# Shaping a minibinder for a DUF952 protein

The target was a DUF952 domain-containing protein from Sordariomycetidae.

Target sequence: MTSPRPEFIYKITEDEPPSPIPEVYPPSELDQKDGFVHLSTATQIPKTASLFFTQTKKIYLLKLRVSALDPSKIKWDEVPGTNGGCPHLYGVFGRDQVVSVIGVKRGEGEGWEGVLLRECEGWLV

Starting binder sequence: MRLSPEERRAIRVAKRGLREYERRYGYDPTWREFMRLAARLARKYGLDEAILAYYGYLVRLYGWRRR

This is the structural model for those sequences.
């Protein structure tokens, strides 16, 4: 049996999201090329930030409620080494799916994993 | 963040493979093309396929263009 699907999934960005979040959030170039929005689970975020956001002092997470997505468009595509696949949205998301946005800063010498554990406790679920 | 030696090698191999792919074909692989490339690289370099696939997926998504 597969694990239950999470209630929330996330978009991680370096750029400050438009405020207010638009009805259709602009897809990245890679999302457009692949034909789906790349999203992350809560457990994937600290490692991703720690490995690939090392040149920034601030990141943003957009929290999406999975139940607000079209179930025919959200797929959990198999990537070996993940628990239950990677969430890919074959459609768009925007203000109706985004329930919260957080900007997270790290100080000099801090890694993202520790900062996220501290600053996003209870939020990144 | 502490990565295992195999995880660090997986990131290096994925970055090299993506650069070589672009050099050879003139474009970056799609997601499905990348997943096939990752399987081949894992076999070629004796890496665990799951480790290479996951870290390579992340490299493709966030990292390889940043050097």
């Amino acid at each position: 049996m597969t694990s239950p699907r999470p209630e929330f999934i996330y978009k991680i960005t370096e750029d400050e999201p438009p405020s207010p979040i638009p009805e259709v959030y602009p897809p990245s170039e890679l999302d457009q090329k692949d034909g789906f929005v790349h999203l992350s689970t809560a457990t994937q975020i600290p490692k991703t930030a720690s490995l690939f956001f090392t040149q920034t002092k601030k990141i943003y997470l957009l929290k999406l409620r999975v139940s607000a997505l079209d179930p025919s468009k959200i797929k959990w595509d198999e990537v070996p080494g993940t628990n239950g696949g990677c969430p890919h949205l074959y459609g768009v998301f925007g203000r109706d799916q985004v329930v919260s946005v957080i900007g997270v800063k790290r100080g000099e010498g801090e890694g993202w994993e520790g900062v996220l554990l501290r600053e996003c406790e209870g939020w990144l679920v | 963040m502490r990565l295992s030696p195999e995880e660090r090698r997986a990131i290096r191999v994925a970055k090299r493979g993506l650069r070589e792919y672009e050099r050879r074909y003139g474009y970056d692989p799609t997601w499905r093309e990348f997943m096939r490339l990752a399987a081949r690289l894992a076999r070629k370099y004796g890496l665990d396929e799951a480790i290479l696939a996951y870290y390579g997926y992340l490299v493709r998504l966030y990292g390889w263009r940043r050097r």

Every structure and outcome described here was predicted by computer, and none was tested in the laboratory.

## The binder's second helix and its neighbours

The first candidate made the substitution Tyr27Arg in the starting design, which served as the initial template. Tyr27 lay in a binder loop and had no lasting contact with the target. The candidate came out level in the prediction and was not kept. Arginine found no steady partner either, which probably explains why the change mattered so little.

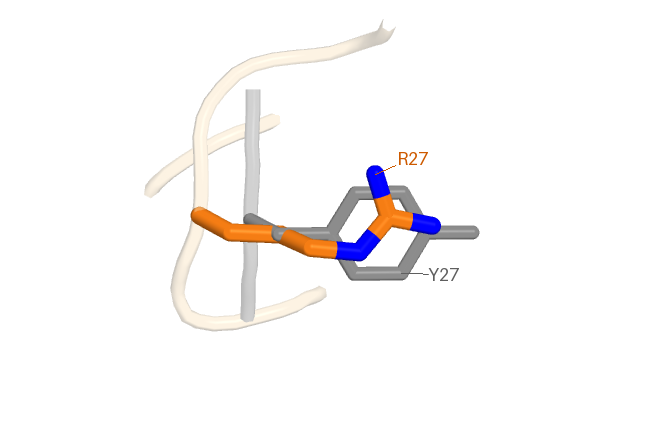
Tyr27Arg, with the old side chain gray and the new one orange; target residues, blue in close-ups, are too distant to appear here. These views use one predicted model apiece and draw its polar contacts as dashes; the text goes by what most predictions agree on, which may be fewer bonds.

Ala50Phe/Leu58Val changed two residues of the binder's third helix, which touched the target's Pro80 and Phe52, respectively. This pair came out behind the template. It could not be placed reliably on the target, so there were no new contacts to read. Phenylalanine may have crowded Pro80, or valine, shorter and less suited to helices, may have served poorly beside Phe52.

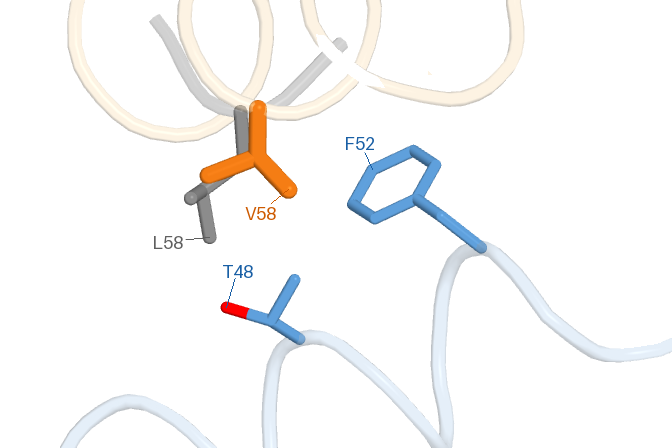
Leu58Val beside the target's Thr48 and Phe52.

Trp31Glu replaced a large ring in the second helix. Trp31 had rested against the target's Phe36, Asp77 and His88, with a backbone hydrogen bond to Asp34. The prediction put the candidate level with the template, which stayed in place. Glutamate kept the backbone bond and the Phe36 contact, although it brought like charge near Asp34. The binder's Thr30 gained a contact with the target's Lys33, while binder Met35 lost target Val79. At this stage the full ring was apparently dispensable.

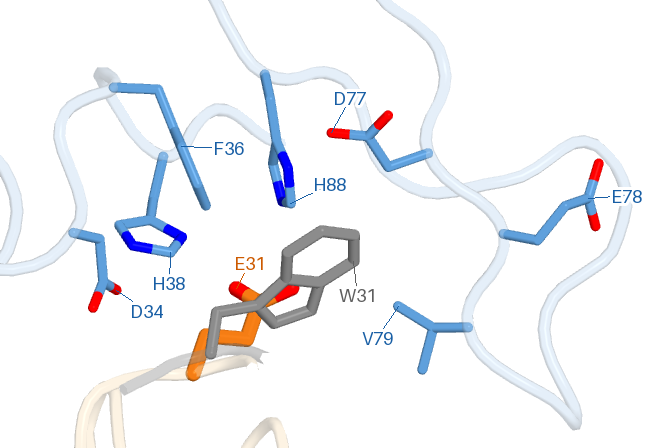
Trp31Glu among the target's Asp34, Phe36, Asp77 and His88.

## The third helix and the target's Phe52, Gly81 and Asp34

Tyr54His/Val59Phe altered the third helix where Tyr54 met the target's Thr82 and Val59 met its Phe52. The candidate came out far ahead and became the template. His54 still touched Thr82, and also lay against the target's Gly81 and hydrogen-bonded to its backbone. Phe59 stayed on Phe52, now joined by the binder's Ile11, and binder Trp31 added contact with target Asp34. A compact polar ring may have fitted the glycine-containing loop while a larger nonpolar one covered Phe52, but neither substitution was tested alone.

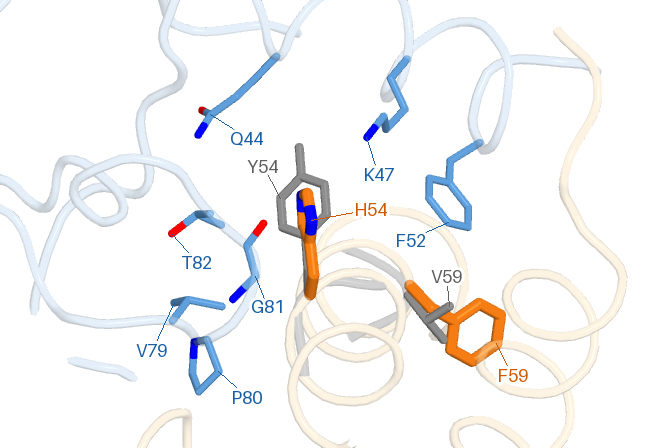
Tyr54His/Val59Phe with the target's Phe52, Gly81 and Thr82.

Next, Trp31Lys removed the ring that lay against the target's Asp34, Phe36, Asp77 and His88. It fell far behind in the prediction, and no dependable binding arrangement emerged. Nearby acidic residues were evidently not enough to make a positive charge welcome. Losing the ring may have contributed, although glutamate had been tolerated here in the earlier template.

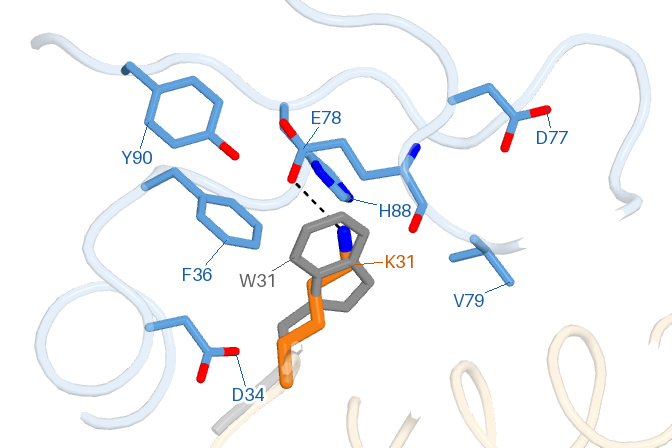
Trp31Lys near the target's Asp34, Phe36, Asp77 and His88.

In the third helix, Tyr55Phe/Leu58Met made two conservative changes. Tyr55 had hydrogen-bonded to the target's Lys47 and touched its Leu51, while Leu58 leaned on its Phe52. The pair finished far behind. Phe55 still touched Leu51 and Met58 still touched Phe52, but the bond to Lys47 disappeared with the hydroxyl. That loss, or the greater flexibility of methionine, could have been responsible.

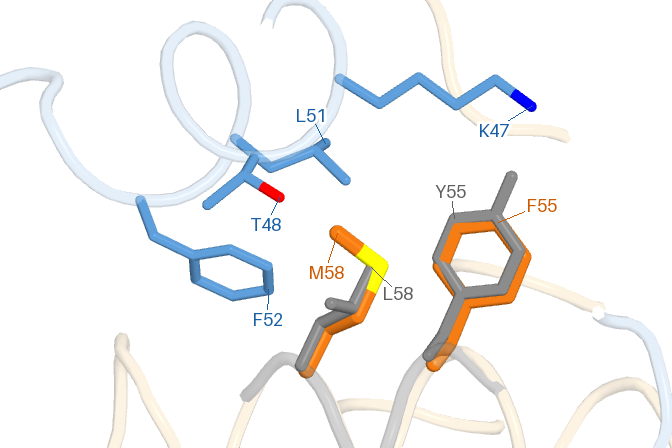
Tyr55Phe/Leu58Met facing the target's Lys47, Thr48, Leu51 and Phe52.

Tyr55Asp/Leu61Trp changed the same tyrosine, the partner of target Lys47 and Leu51, along with a third-helix leucine seated against the target's Leu30 and His38. The prediction left this candidate far behind, with its position on the target uncertain. Aspartate would offer Leu51 little nonpolar surface, and tryptophan may have been too large for the leucine's place.

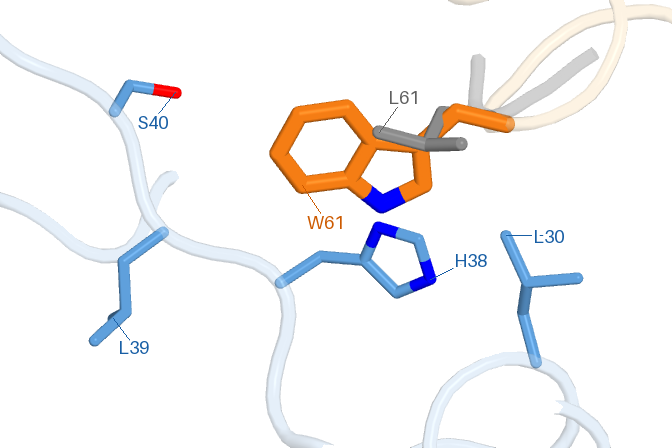
Leu61Trp beside the target's Leu30, His38 and Ser40.

His54Tyr/Arg60Tyr restored the original residue beside the target's Gly81 and Thr82, and replaced a third-helix arginine that formed a salt bridge with its Asp34. It came out far behind. Tyr54 touched the target's Lys47, Gly81 and Thr82 without the backbone hydrogen bond, and Tyr60 lay against the target's Leu30. Other contacts shifted too, with binder Tyr57 no longer nestling against target His38. Trading two polar links for simple surface contact was a plausible cost.

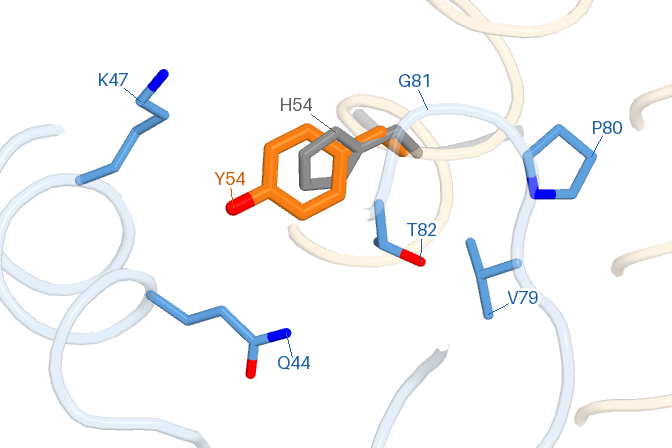
His54Tyr near the target's Lys47, Gly81 and Thr82.

Trp31Tyr/Leu58Tyr put tyrosine both in the site lined by the target's Asp34, Phe36, Asp77 and His88 and at the leucine touching its Phe52. This candidate trailed the template by a wide margin. Tyr31 kept Phe36 and His88 and hydrogen-bonded to the backbone of target Glu78, while Tyr58 reached the target's Thr48 and Cys86 as well as Phe52. These contacts did not explain the result, a reminder that extra touches need not mean a better fit.

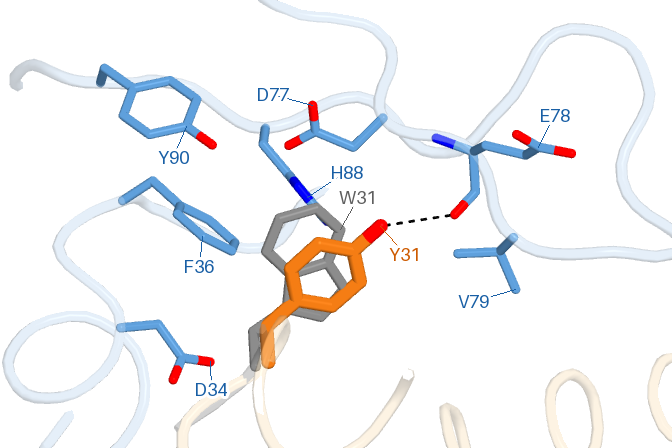
Trp31Tyr with the target's Asp34, Phe36, Glu78 and His88.

Asp28Ala/Leu58Arg combined a change in the binder's loop, whose backbone bonded to the target's Lys33, with another replacement of the leucine on target Phe52. It landed far behind in the prediction. Ala28 preserved the backbone bond, and Arg58 touched Phe52 and hydrogen-bonded to the target's Thr48. However, despite gains elsewhere, the binder's Met1, Ile11 and His54 lost the target's Leu51, Phe52 and Thr82, respectively. A charge in this nonpolar patch may have unsettled its neighbours.

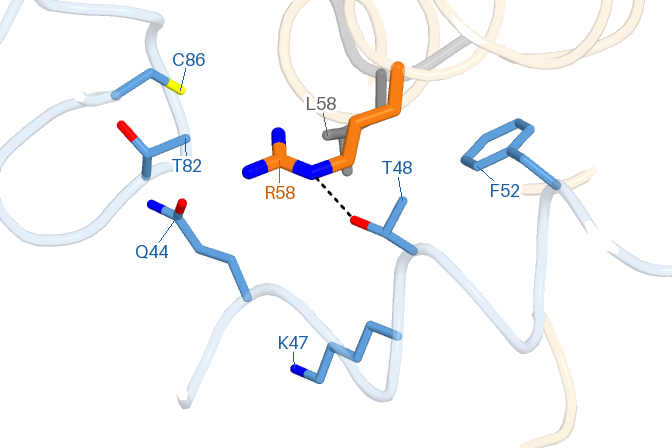
Leu58Arg among the target's Thr48, Phe52, Thr82 and Cys86.

## The target's Pro80 loop and its Asp34 edge

Asp28His/Met35His again changed the loop residue bonded to the target's Lys33, together with a second-helix methionine that touched its Val79. The candidate came out behind. His28 held the backbone bond, but His35 met the target's Pro80 instead of Val79. The binder's His54 lost both its bond and its contact with target Gly81, and binder Trp31 lost target Asp77, suggesting a disturbed fit along that target loop.

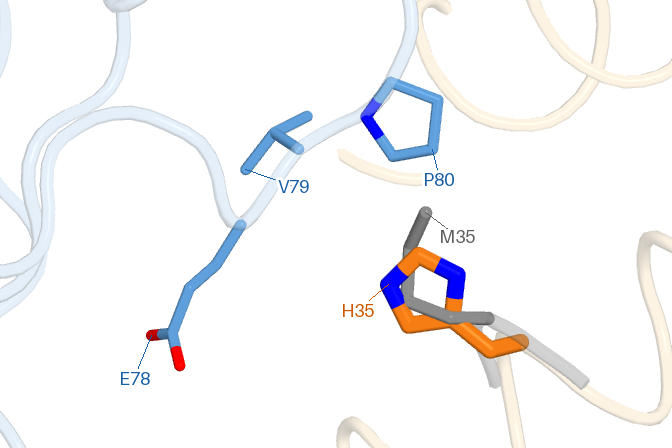
Met35His beside the target's Glu78, Val79 and Pro80.

Ala50Glu/His54Leu faced the same loop, where Ala50 touched the target's Pro80 and His54 engaged its Gly81 and Thr82. The prediction was about even, and the template was retained. Glu50 contacted Pro80 and Gly81, while Leu54 touched only Gly81. The histidine's hydrogen bond was therefore apparently not indispensable, although glutamate may have compensated for its loss.

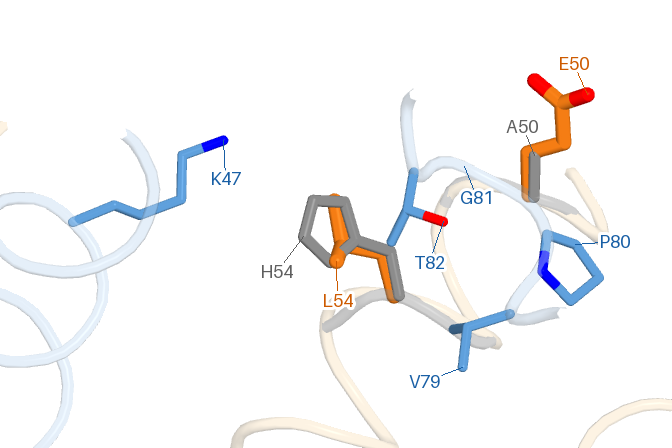
Ala50Glu/His54Leu along the target's Pro80, Gly81 and Thr82.

Arg60Met exchanged the salt-bridge partner of the target's Asp34 for an uncharged chain. This single substitution put the candidate far behind, without a trustworthy placement on the target. Because nothing else changed, it gave direct evidence that the prediction depended on Arg60, most likely through its pairing with Asp34.

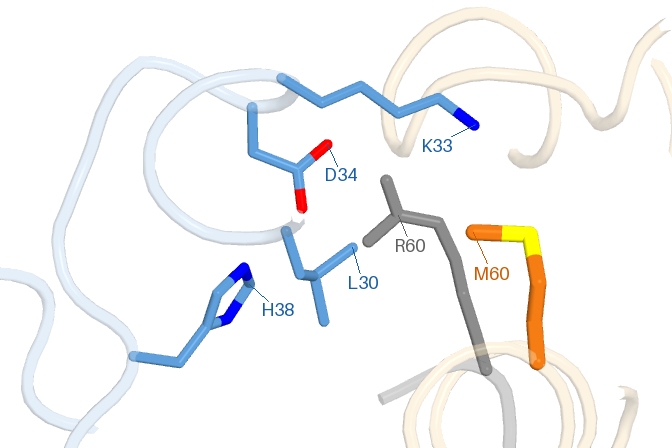
Arg60Met near the target's Leu30, Lys33, Asp34 and His38.

Ala53Tyr enlarged a small third-helix residue that touched the target's Pro80. It came out ahead and was carried forward as the template. Tyr53 remained on Pro80, and the binder's His54 gained a hydrogen bond to the target's Gln44. Binder Trp31 exchanged target Asp77 for Glu78, while binder Met35 and Ala50 lost their contacts with that loop. Aromatic rings often sit well against proline, which may account for the gain.

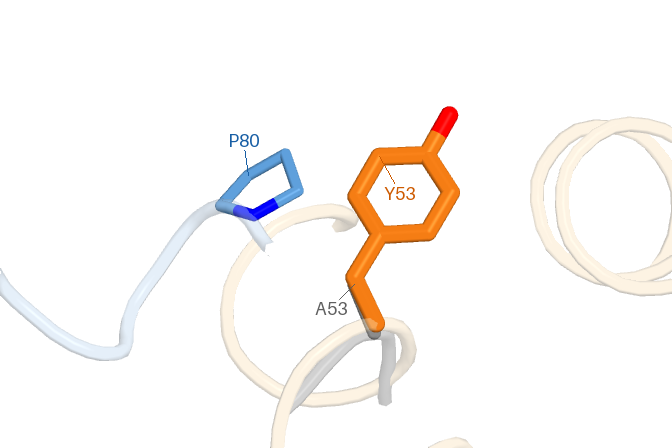
Ala53Tyr against the target's Pro80.

Thr30Glu/His54Phe changed a binder loop residue touching the target's Lys33 and the histidine now bonded to its Gln44 and Gly81. The pair dropped far behind, and the model settled on no convincing complex. Phenylalanine could make neither of the histidine's hydrogen bonds. Still, leucine had been tolerated there earlier, so the ring's bulk or the glutamate could also have been at fault.

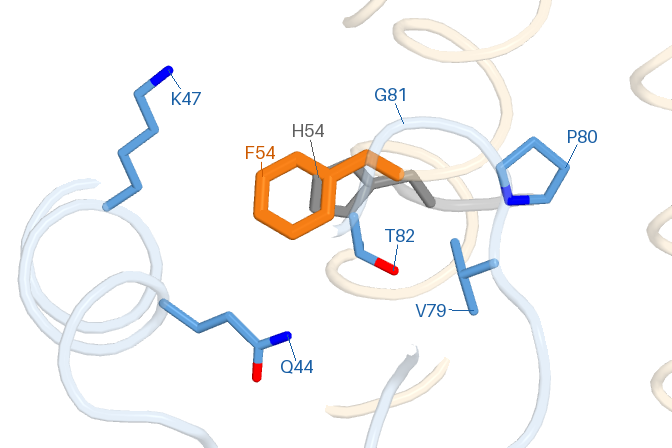
His54Phe with the target's Gln44, Lys47, Gly81 and Thr82.

## The target's Lys33 to His38 stretch and its Phe52 patch

Thr30Asp/Trp31Phe altered adjacent binder residues, one touching the target's Lys33 and the other its Asp34, Phe36, Glu78 and His88. The prediction placed this candidate ahead, making it the template. Asp30 stayed against Lys33, and Phe31 kept the tryptophan's partners while adding the target's Val79. Binder Tyr62 lost target Ile12. A smaller ring may have settled more neatly, or the negative charge may have suited Lys33, though no salt bridge appeared between them.

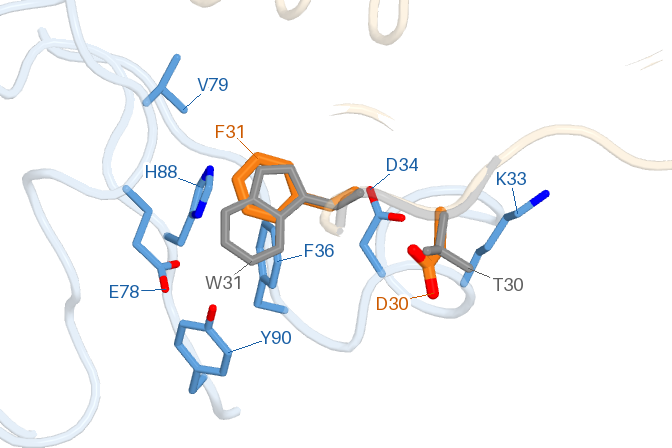
Thr30Asp/Trp31Phe with the target's Lys33, Asp34, Phe36, Val79 and His88.

Asp30Glu/Phe59Tyr lengthened the acid beside the target's Lys33 and added a hydroxyl to the ring on its Phe52. The candidate came out far behind and had no well-defined position on the target. The hydroxyl may have been costly in a nonpolar patch. Yet both candidates containing Glu30 fared badly, so the longer acid remained a suspect.

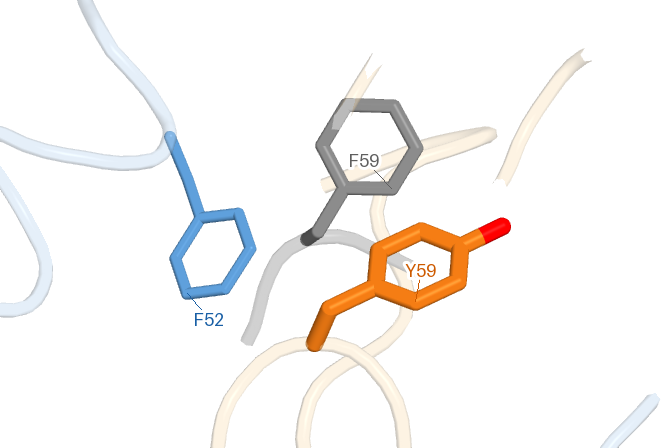
Phe59Tyr beside the target's Phe52.

His54Ser/Leu61Phe shortened the residue bonded to the target's Gln44 and Gly81 and enlarged the one against its Leu30 and His38. It ended far behind in the prediction, with no reliable complex to inspect. Serine may have been too short to reach the histidine's partners, and phenylalanine, like tryptophan before it, may have overfilled position 61.

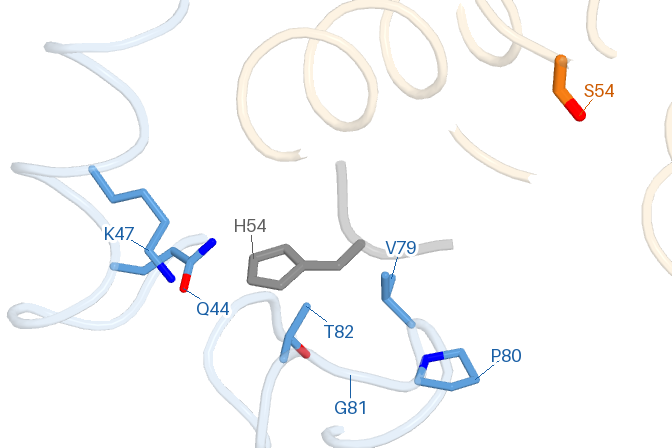
His54Ser, laid onto the template's pose, near the target's Gln44, Gly81 and Thr82.

Phe59Ile/Arg60Tyr replaced the ring on the target's Phe52 and the arginine paired with its Asp34. This candidate came out behind. Ile59 still touched Phe52, and Tyr60 lay against the target's Leu30 and Asp34, hydrogen-bonding to the latter. The binder's Ile11 and Arg66 both lost their links to Phe52. A neutral hydrogen bond may have been an incomplete substitute for the salt bridge, and the thinner cover over Phe52 may also have mattered.

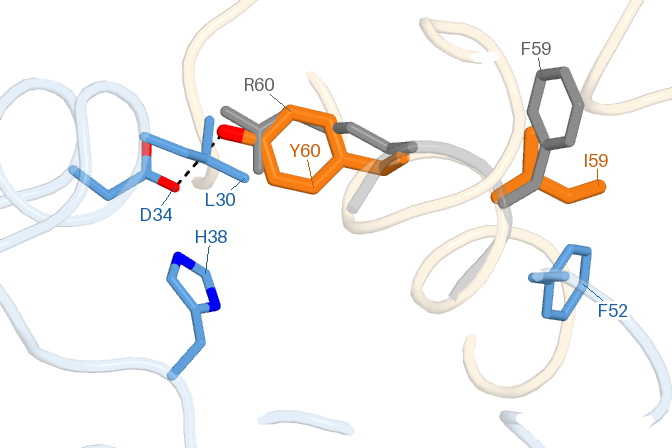
Phe59Ile/Arg60Tyr with the target's Leu30, Asp34, His38 and Phe52.

## The interface as a whole

The best design carried Thr30Asp/Trp31Phe/Ala53Tyr/Tyr54His/Val59Phe. It came out far ahead of the starting design, with a confidently predicted interface.

Final binder sequence: MRLSPEERRAIRVAKRGLREYERRYGYDPDFREFMRLAARLARKYGLDEAILYHYGYLFRLYGWRRR

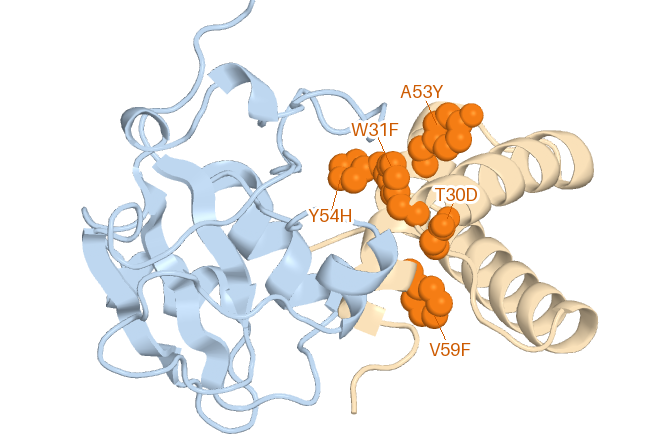
The final complex, with the target pale blue, the binder pale orange and the side chains that differ from the start as orange spheres.

The predictions favored a binder whose third helix carried most of the interface, with nonpolar cover for the target's Phe52 from Leu58, Phe59 and Tyr62, helped by Ile11. Along the target's Pro80 loop, they favored a tyrosine ring at binder position 53 and a compact histidine at 54, although leucine there was tolerated alongside Glu50. Near the target's Lys33 and Asp34, they favored the positive charge of Arg60 and the combination of Asp30 with Phe31. The binder's Tyr57, hydrogen-bonded to target His38 and His88, and its Arg66, paired with target Glu14, were also part of the modelled interface but were never varied.

The clearest things to avoid were removing the charge at binder position 60 and placing lysine at 31. Evidence from paired substitutions, which was less certain, also argued against replacing Tyr55 or Leu58, putting large rings at 54 or 61, using glutamate at 30, and adding a hydroxyl to Phe59.